Side-chain replacements in an antibody against a GNAT family acetyltransferase

The surface this antibody Fv covered was a patchwork of two helical stretches, the edge of a sheet, nearby loops and the C-terminal tail, mixing charged side chains with aromatic and aliphatic ones. It belonged to a GNAT family acetyltransferase from Bacillota, and the sequence used may be just one domain of that protein.

Target sequence: MIESAKISLNFVKKEPFTGSYKGMRYRLHKGEDEIVTTVWPEPFCYEKTADELKTVKKFELTPEGKEEAVKWLNEEYESHFVRKL

Starting antibody: VH: QVELVQSGAEVKKPGESLKISCKGSGYSSLILLIGWVRQAPGKGLEWMGIIRTSNSLTRYSPSFQGQVTISADKSISTAYLQWSSLKASDTAMYYCATLTIRFLVYAYWGQGTLVTVSS VL: DIALTQPASVSGSPGQSITISCTGTSSEFGEDSYLSWYQQHPGKAPKLMIYDVSERPSGVSNRFSGSKSGNTASLTISGLQAEDEADYYCSSTNARTAITVFGGGTKLTVL

Predicted complex (target, then binder):
């Protein structure tokens, strides 16, 4: 499970935050007034992965918005990145 | 449960236009990726392209670029395959299928739409 | 480049094992590609049998197994049964581009 406490909103406001969880790659970055949260499958980085493979959702640029972004990351993992078909 | 339902069979003449559909159910609208696959009578599977329905980002096989239009209506989780001017060589079975994101495989397939183009 | 190459046909008797090969280039079989196998009975949509080289979806018999060595993937069917008579396609999807290719297909006949 991806833990909200390990992701700093202040960091996201300044730089993209990237991570991996069991085959799901993810990125949080600041848009205009929002957290832009992206997931895609391994093995490539954000820049080398085609946009067709990226799922994007935007959240408020607030501590509550970060909590919702992390909740969404865990939901995406369980719904679409669990290993078995 | 994931399910893809395609529009019914079509009988058309050369030069006519056609738009066939593939409606998904049981998906999040954000992650629905629909690929289109052609199978001419007695022939193998040919990948035509893929669309992400949430934002209409599309990628075509080089063999089909400019030959068809793939589109989507995210509000009804539906993808479309469209010809502006059908040819007899477009006679084929057309399948839609979902690309599962984790392993990039077509795990769920529609029932197929048979398109017959003859004078 | 050419799509994935499969034999046009293979045959076997009930109870035997058979193997269907699928040969590509490093672009279809490299670290940036996902490999899968599909079964298609006449008049039916394809069905996913193997993904990620060797994994079986839920509901697919353990008589079906997949492997890869170099630029050749193999689908092996053990304990061959009449209902295994179908066309089989290998497929590769590129993880950078989402571009998919299919092999030419192999008709399996059970004699």
């Amino acid at each position: 499970m991806i833990e909200s406490a390990k992701i700093s909103l202040n960091f996201v406001k300044k730089e993209p935050f990237t991570g991996s969880y069991k085959g799901m790659r993810y990125r949080l970055h600041k848009g205009e007034d929002e957290i832009v949260t992206t997931v895609w499958p391994e093995p490539f980085c954000y820049e080398k992965t085609a946009d067709e493979l990226k799922t994007v959702k935007k959240f408020e640029l607030t501590p509550e918005g970060k909590e919702e972004a992390v909740k969404w990351l865990n939901e995406e993992y369980e719904s679409h990145f669990v290993r078995k078909l | 449960q994931v399910e893809l339902v395609q529009s019914g069979a079509e009988v058309k003449k050369p030069g006519e236009s056609l738009k066939i559909s593939c409606k998904g159910s049981g998906y999040s609208s954000l992650i629905l990726l629909i690929g289109w696959v052609r199978q001419a009578p007695g022939k193998g599977l040919e990948w035509m392209g893929i669309i992400r329905t949430s934002n209409s980002l599309t990628r075509y096989s080089p063999s089909f670029q400019g030959q068809v239009t793939i589109s989507a209506d995210k509000s009804i989780s539906t993808a479309y395959l469209q010809w502006s001017s059908l040819k007899a060589s477009d006679t084929a079975m057309y399948y839609c299928a979902t690309l599962t994101i984790r392993f990039l495989v077509y795990a769920y397939w529609g029932q197929g739409t048979l398109v017959t183009v003859s004078s | 480049d050419i799509a994935l190459t499969q034999p046009a046909s293979v045959s076997g008797s009930p109870g035997q094992s058979i193997t269907i090969s699928c040969t590509g280039t490093s672009s279809e079989f490299g670290e940036d590609s996902y490999l899968s196998w599909y079964q298609q009975h006449p008049g039916k949509a394809p069905k996913l049998m193997i993904y990620d080289v060797s994994e079986r979806p839920s509901g697919v018999s353990n008589r079906f197994s997949g492997s890869k060595s170099g630029n050749t993937a193999s689908l092996t069917i053990s304990g061959l049964q009449a209902e295994d008579e179908a066309d089989y396609y290998c497929s590769s999807t590129n993880a950078r581009t989402a571009i998919t290719v299919f092999g030419g297909g192999t008709k399996l006949t059970v004699l």

All structures and outcomes here were computed, and none was checked by experiment. Each step altered the parent, meaning the best design up to that point, and was judged against it. Antibody residues are marked heavy or light, and all others belong to the target. Numbering runs sequentially along each chain.

1. Heavy I101L rearranged the branching of a CDR-H3 side chain that lay against the target's Pro41, Leu53, His80 and Phe81. The modelled interface improved, and the variant became the parent. The leucine kept His80 and Phe81, while heavy Leu32 took over from heavy Ile31 in touching His80. A better fit around the histidine was one possibility, but the contacts alone did not explain the gain.

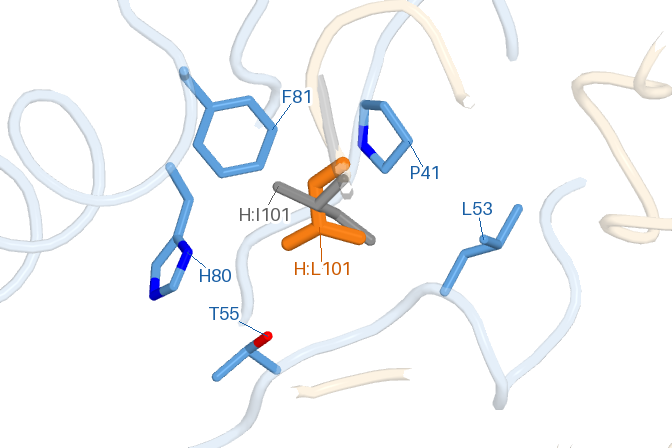
Heavy I101L beside Pro41, Leu53, His80 and Phe81, with the old side chain in gray, the new one in orange and target residues in blue. Throughout, dashed lines are the polar contacts of just the one model drawn; the text counts only contacts that most of the models share.

2. Heavy S54D/R59K in CDR-H2 came together with light T93L in CDR-L3. Of the old residues, only heavy Arg59 had a steady target contact, a salt bridge to Glu52. The combination was predicted to be helpful, and all three replacements were carried forward. The lysine rested against Glu52 without the bridge, and the other two positions still had no lasting partner. Elsewhere, heavy Ser29 gained a backbone hydrogen bond to His80, heavy Leu104 met Leu53 and light Tyr34 met Pro43, while light Ala95 left Pro43 and light Arg96 lost its backbone bond to Ala50. The benefit may have come from this wider resettling, and no single replacement could be credited.

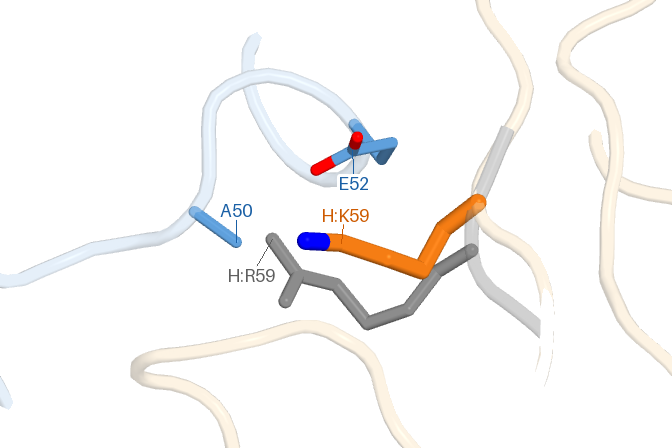
Heavy R59K with target Ala50 and Glu52.

3. Heavy R52N shortened a CDR-H2 arginine that leaned on Glu52 and hydrogen-bonded to Thr55 and to the backbone of Glu52 and Lys54. The modelled interface deteriorated, so the parent stayed. Asparagine preserved the bonds to the backbone but lost the Thr55 bond and the packing against Glu52, and some light-chain contacts went too. New interactions, including a salt bridge from heavy Lys59 to Glu52, did not compensate. The arginine's long reach probably mattered.

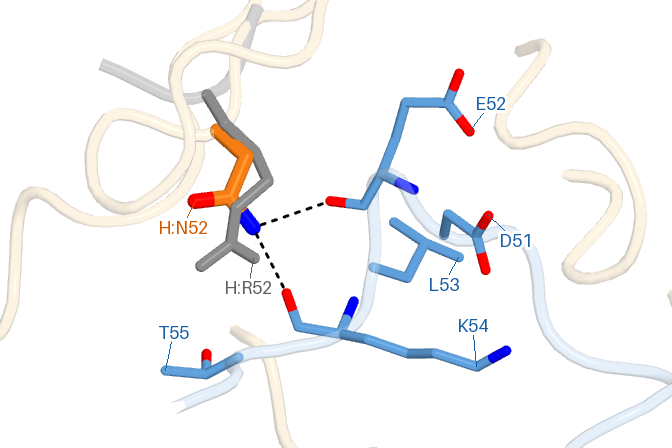
Heavy R52N along the target stretch from Asp51 to Thr55.

4. Light A98D put an aspartate in CDR-L3, where alanine had nestled against Glu52 and Leu53. This was predicted to be very harmful and was dropped. The complex could no longer be modelled with confidence, leaving no new contacts to interpret. A likely cause was the crowding of a larger, negatively charged group against a glutamate and a nonpolar leucine.

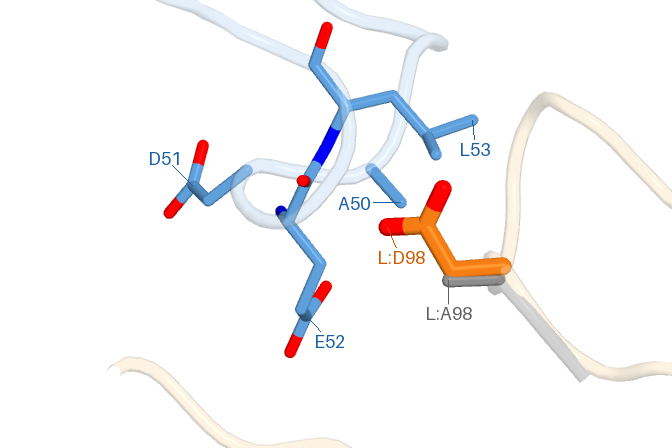
Light A98D laid onto the parent's pose, with target Ala50, Asp51, Glu52 and Leu53.

5. Heavy T100M lengthened a CDR-H3 residue that only grazed the terminal Leu85. The modelled interface held about level, and the threonine was retained. Methionine reached both Arg83 and Leu85, heavy Tyr27 met Arg83 and heavy Leu101 met Pro41, while light Arg96 left Phe44. Extra packing on a possibly mobile tail may have been worth little.

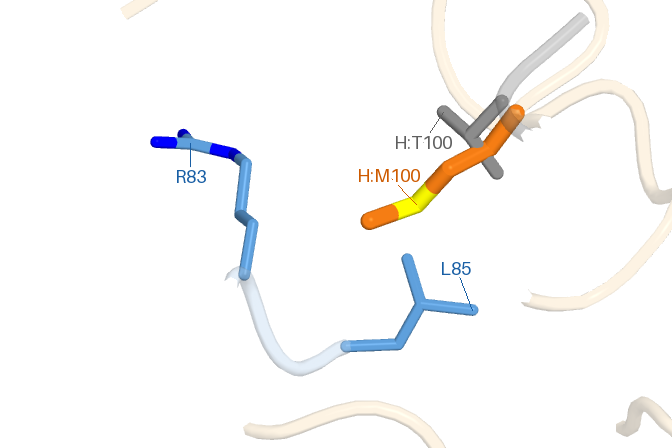
Heavy T100M near target Arg83 and Leu85.

6. Light Y34I replaced a CDR-L1 tyrosine that touched Glu42 and Pro43 and hydrogen-bonded to the Glu42 backbone. The replacement was predicted to be helpful and entered the parent. Isoleucine packed against Phe44 instead, and heavy Leu104 joined it there as light Asp32 and light Arg96 lost touch with the ring. Giving the phenylalanine aliphatic neighbours in place of charged ones plausibly outweighed the lost hydrogen bond.

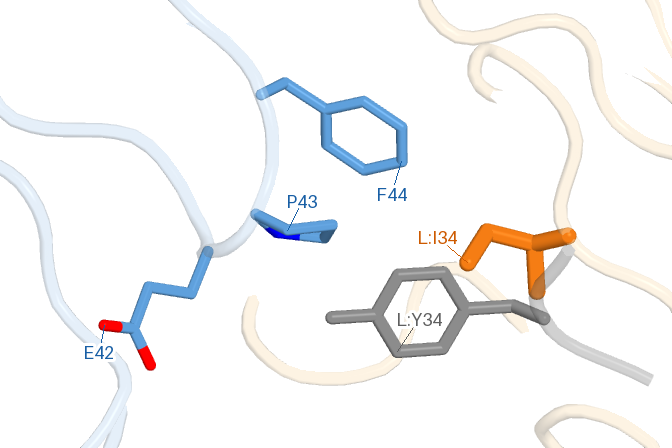
Light Y34I beside target Glu42, Pro43 and Phe44.

7. This step combined heavy S29R/F103M with light R56F. Heavy Ser29 in CDR-H1 lay against Ser79, bonded to that residue's backbone and used its own backbone to bond to His80. Heavy Phe103 in CDR-H3 rested on Leu85, which light Arg56 in CDR-L2 merely brushed. Together the replacements were predicted to be harmless but no better, and none was kept. The new arginine hydrogen-bonded to Ser79, methionine touched Lys84 and Leu85, and the new phenylalanine hardly reached Leu85. Heavy Arg102 also gained a bond to the Phe81 backbone. Gains and losses may have cancelled.

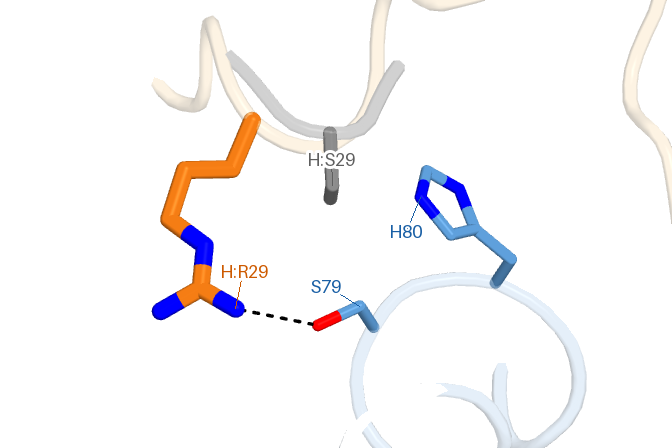
Heavy S29R with target Ser79 and His80.

8. Heavy K59R returned arginine to the CDR-H2 position where lysine leaned on Glu52. Little changed in the quality of the modelled interface, and lysine stayed. The salt bridge came back, but such pairs often earn little when water competes for both charges. The result also suggested that heavy R59K alone had not driven the gain in step 2.

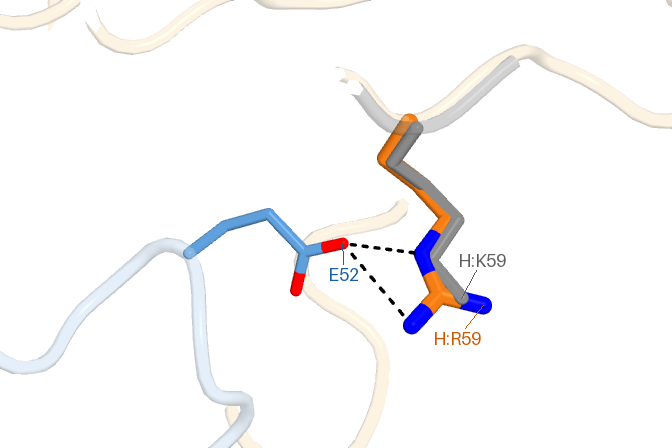
Heavy K59R next to target Glu52.

9. Heavy R52E/L101I was joined by light A98R. In the parent, heavy Arg52 hydrogen-bonded to Glu52, Lys54 and Thr55, heavy Leu101 touched Leu53, His80 and Phe81, and light Ala98 sat against Glu52 and Leu53. The modelled interface deteriorated sharply, and the set was discarded. No reliable arrangement of the complex emerged. Glutamate could not donate the arginine's hydrogen bonds and would have faced an acidic stretch, while arginine may have been too bulky for the alanine's place. Either could have done the damage, but this step did not separate the three replacements.

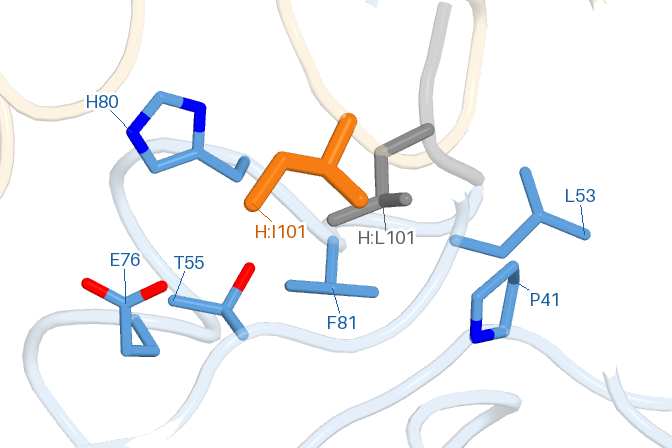
Heavy L101I among target Pro41, Leu53, Thr55, Glu76, His80 and Phe81.

10. Light P57L exchanged a CDR-L2 proline that touched Leu85. Predicted to be harmless, it offered no advantage and was left out. Leucine made the same contact, suggesting that either nonpolar side chain could serve beside the end of the tail.

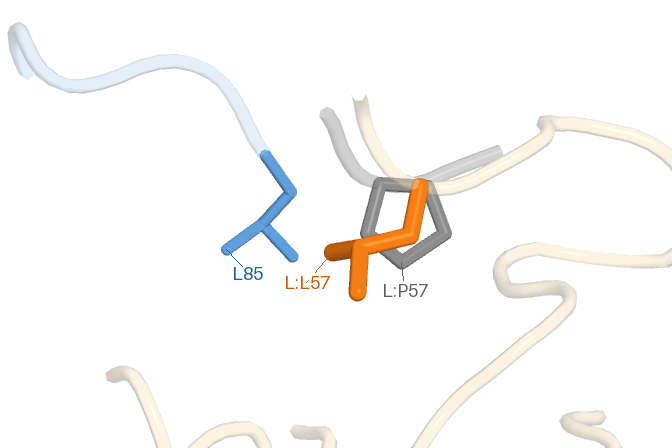
Light P57L beside target Leu85.

11. Heavy L101I was tried alone, at the leucine lying against Leu53, His80 and Phe81. The modelled interface was about as good as before, and the parent kept leucine. Isoleucine touched the same three residues, which pointed to the other replacements as the trouble in step 9. Leucine's advantage in step 1 apparently depended on its surroundings, which had since changed.

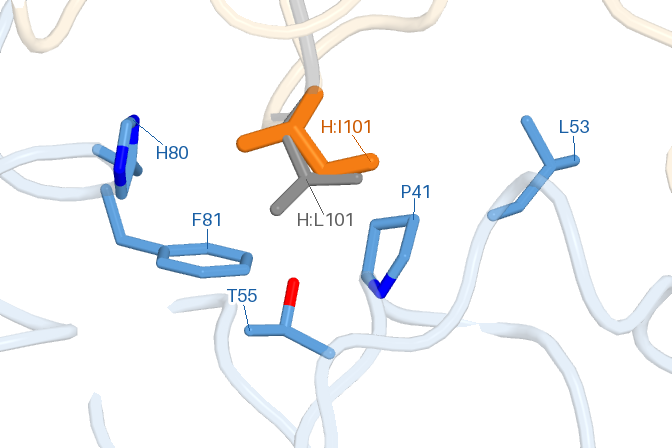
Heavy L101I with target Pro41, Leu53, Thr55, His80 and Phe81.

12. Light R96S removed a CDR-L3 arginine that lay against Lys48, with the two positive charges close together. The predicted effect was neutral, so the parent stood. Serine only skimmed Lys48 and Ala50. Any relief from repulsion may have been offset by the loss of packing.

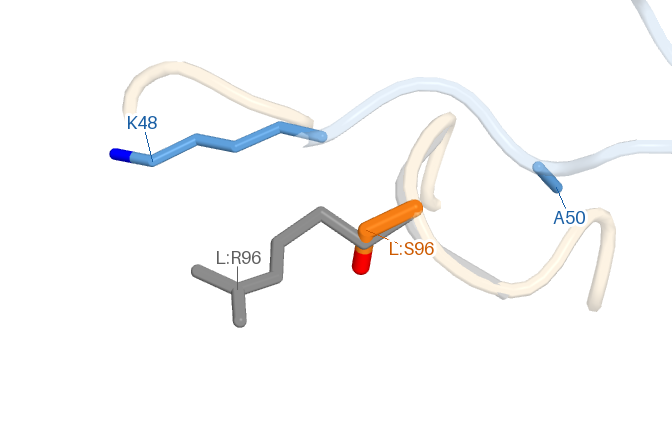
Light R96S near target Lys48 and Ala50.

13. Light I34L swapped the CDR-L1 isoleucine on Phe44 for its isomer. The modelled interface neither improved nor deteriorated appreciably, and isoleucine remained. Leucine also lay against the ring, so aliphatic character seemed to count for more than the exact branching.

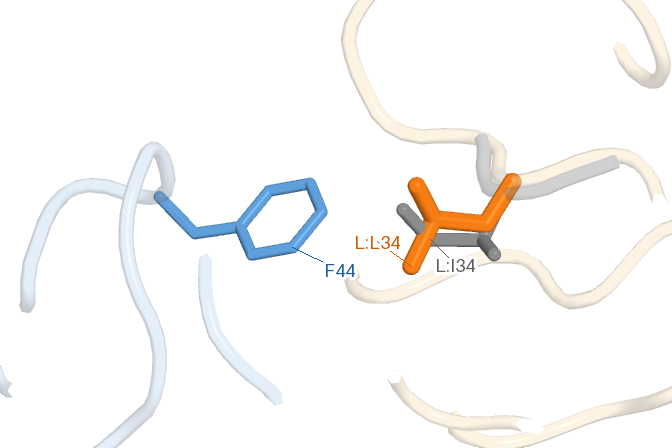
Light I34L against target Phe44.

14. Light R96Q put a fairly long, uncharged side chain in place of the arginine beside Lys48. It was predicted to be harmless, without a gain that would carry it forward. Glutamine kept the packing on Lys48 while removing the like charge. Taken with the serine result, this implied that neither the repulsion nor the packing mattered much.

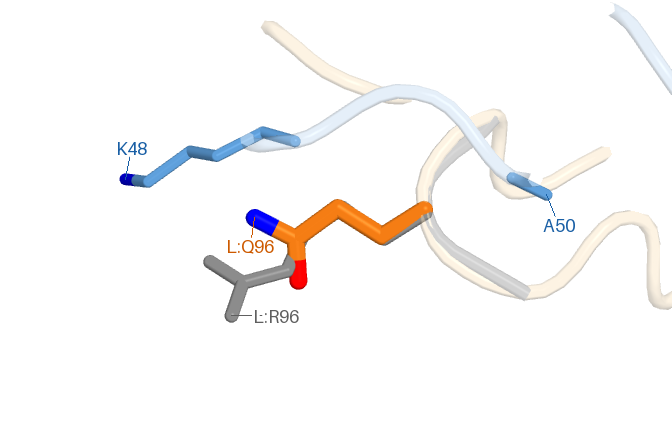
Light R96Q with target Lys48 and Ala50.

15. Heavy S29Y brought an aromatic ring to the CDR-H1 serine that bonded to Ser79 and His80. The modelled interface came out roughly even, and serine was kept. Tyrosine lost the bond to the Ser79 backbone, packed against both residues and preserved its own backbone bond to His80. The site appeared to have room for bulk without rewarding it.

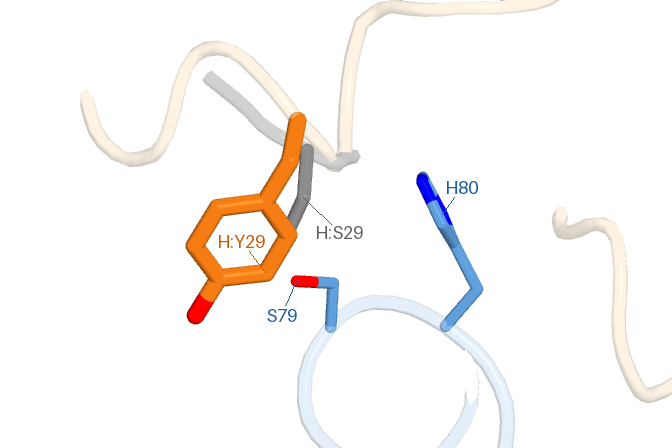
Heavy S29Y beside target Ser79 and His80.

16. Heavy S29K placed a flexible, positive side chain at the same contact with Ser79 and His80. This replacement was predicted to be harmless and left the parent in place. Lysine lay against Ser79 without bonding to its backbone, and the main-chain bond to His80 survived. That bond needed no particular side chain, which may partly explain the position's tolerance.

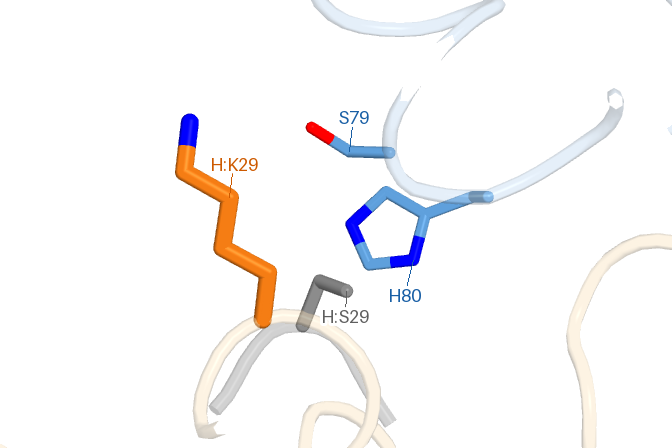
Heavy S29K with target Ser79 and His80.

The best design overall was the parent established in step 6, carrying heavy S54D/R59K/I101L and light Y34I/T93L. Its interface was modelled with confidence and ranked far above that of the starting antibody.

Final antibody: VH: QVELVQSGAEVKKPGESLKISCKGSGYSSLILLIGWVRQAPGKGLEWMGIIRTDNSLTKYSPSFQGQVTISADKSISTAYLQWSSLKASDTAMYYCATLTLRFLVYAYWGQGTLVTVSS VL: DIALTQPASVSGSPGQSITISCTGTSSEFGEDSILSWYQQHPGKAPKLMIYDVSERPSGVSNRFSGSKSGNTASLTISGLQAEDEADYYCSSLNARTAITVFGGGTKLTVL

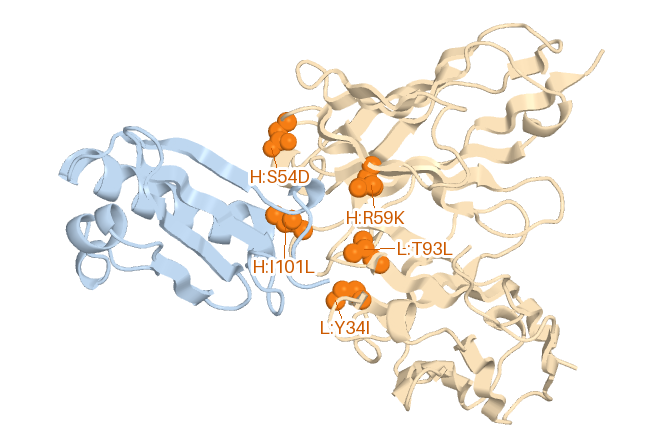
The whole final complex, with the target in pale blue, the antibody in pale orange and the side chains that differ from the start as orange spheres.

Against this target, the predictions favored aliphatic side chains on two neighbouring patches. Leucine at heavy 101 covered Leu53, His80 and Phe81, with isoleucine doing about as well in the final background. Isoleucine or leucine at light 34 suited Phe44, and heavy Leu104 linked the patches by touching Pro41, Phe44 and Leu53. Alongside them, the models favored a long hydrogen-bond donor, arginine, at heavy 52 for Thr55 and the nearby backbone, and a small, uncharged alanine at light 98 against Glu52 and Leu53.

Heavy 29, 59 and 100 and light 57 and 96 accepted the alternatives tried, and neither a restored salt bridge nor more packing on the tail brought a predicted gain. The choices the predictions argued against were a shorter side chain at heavy 52 and an acid at light 98. An acid at heavy 52 and a bulky base at light 98 also looked best avoided, although those were only modelled together.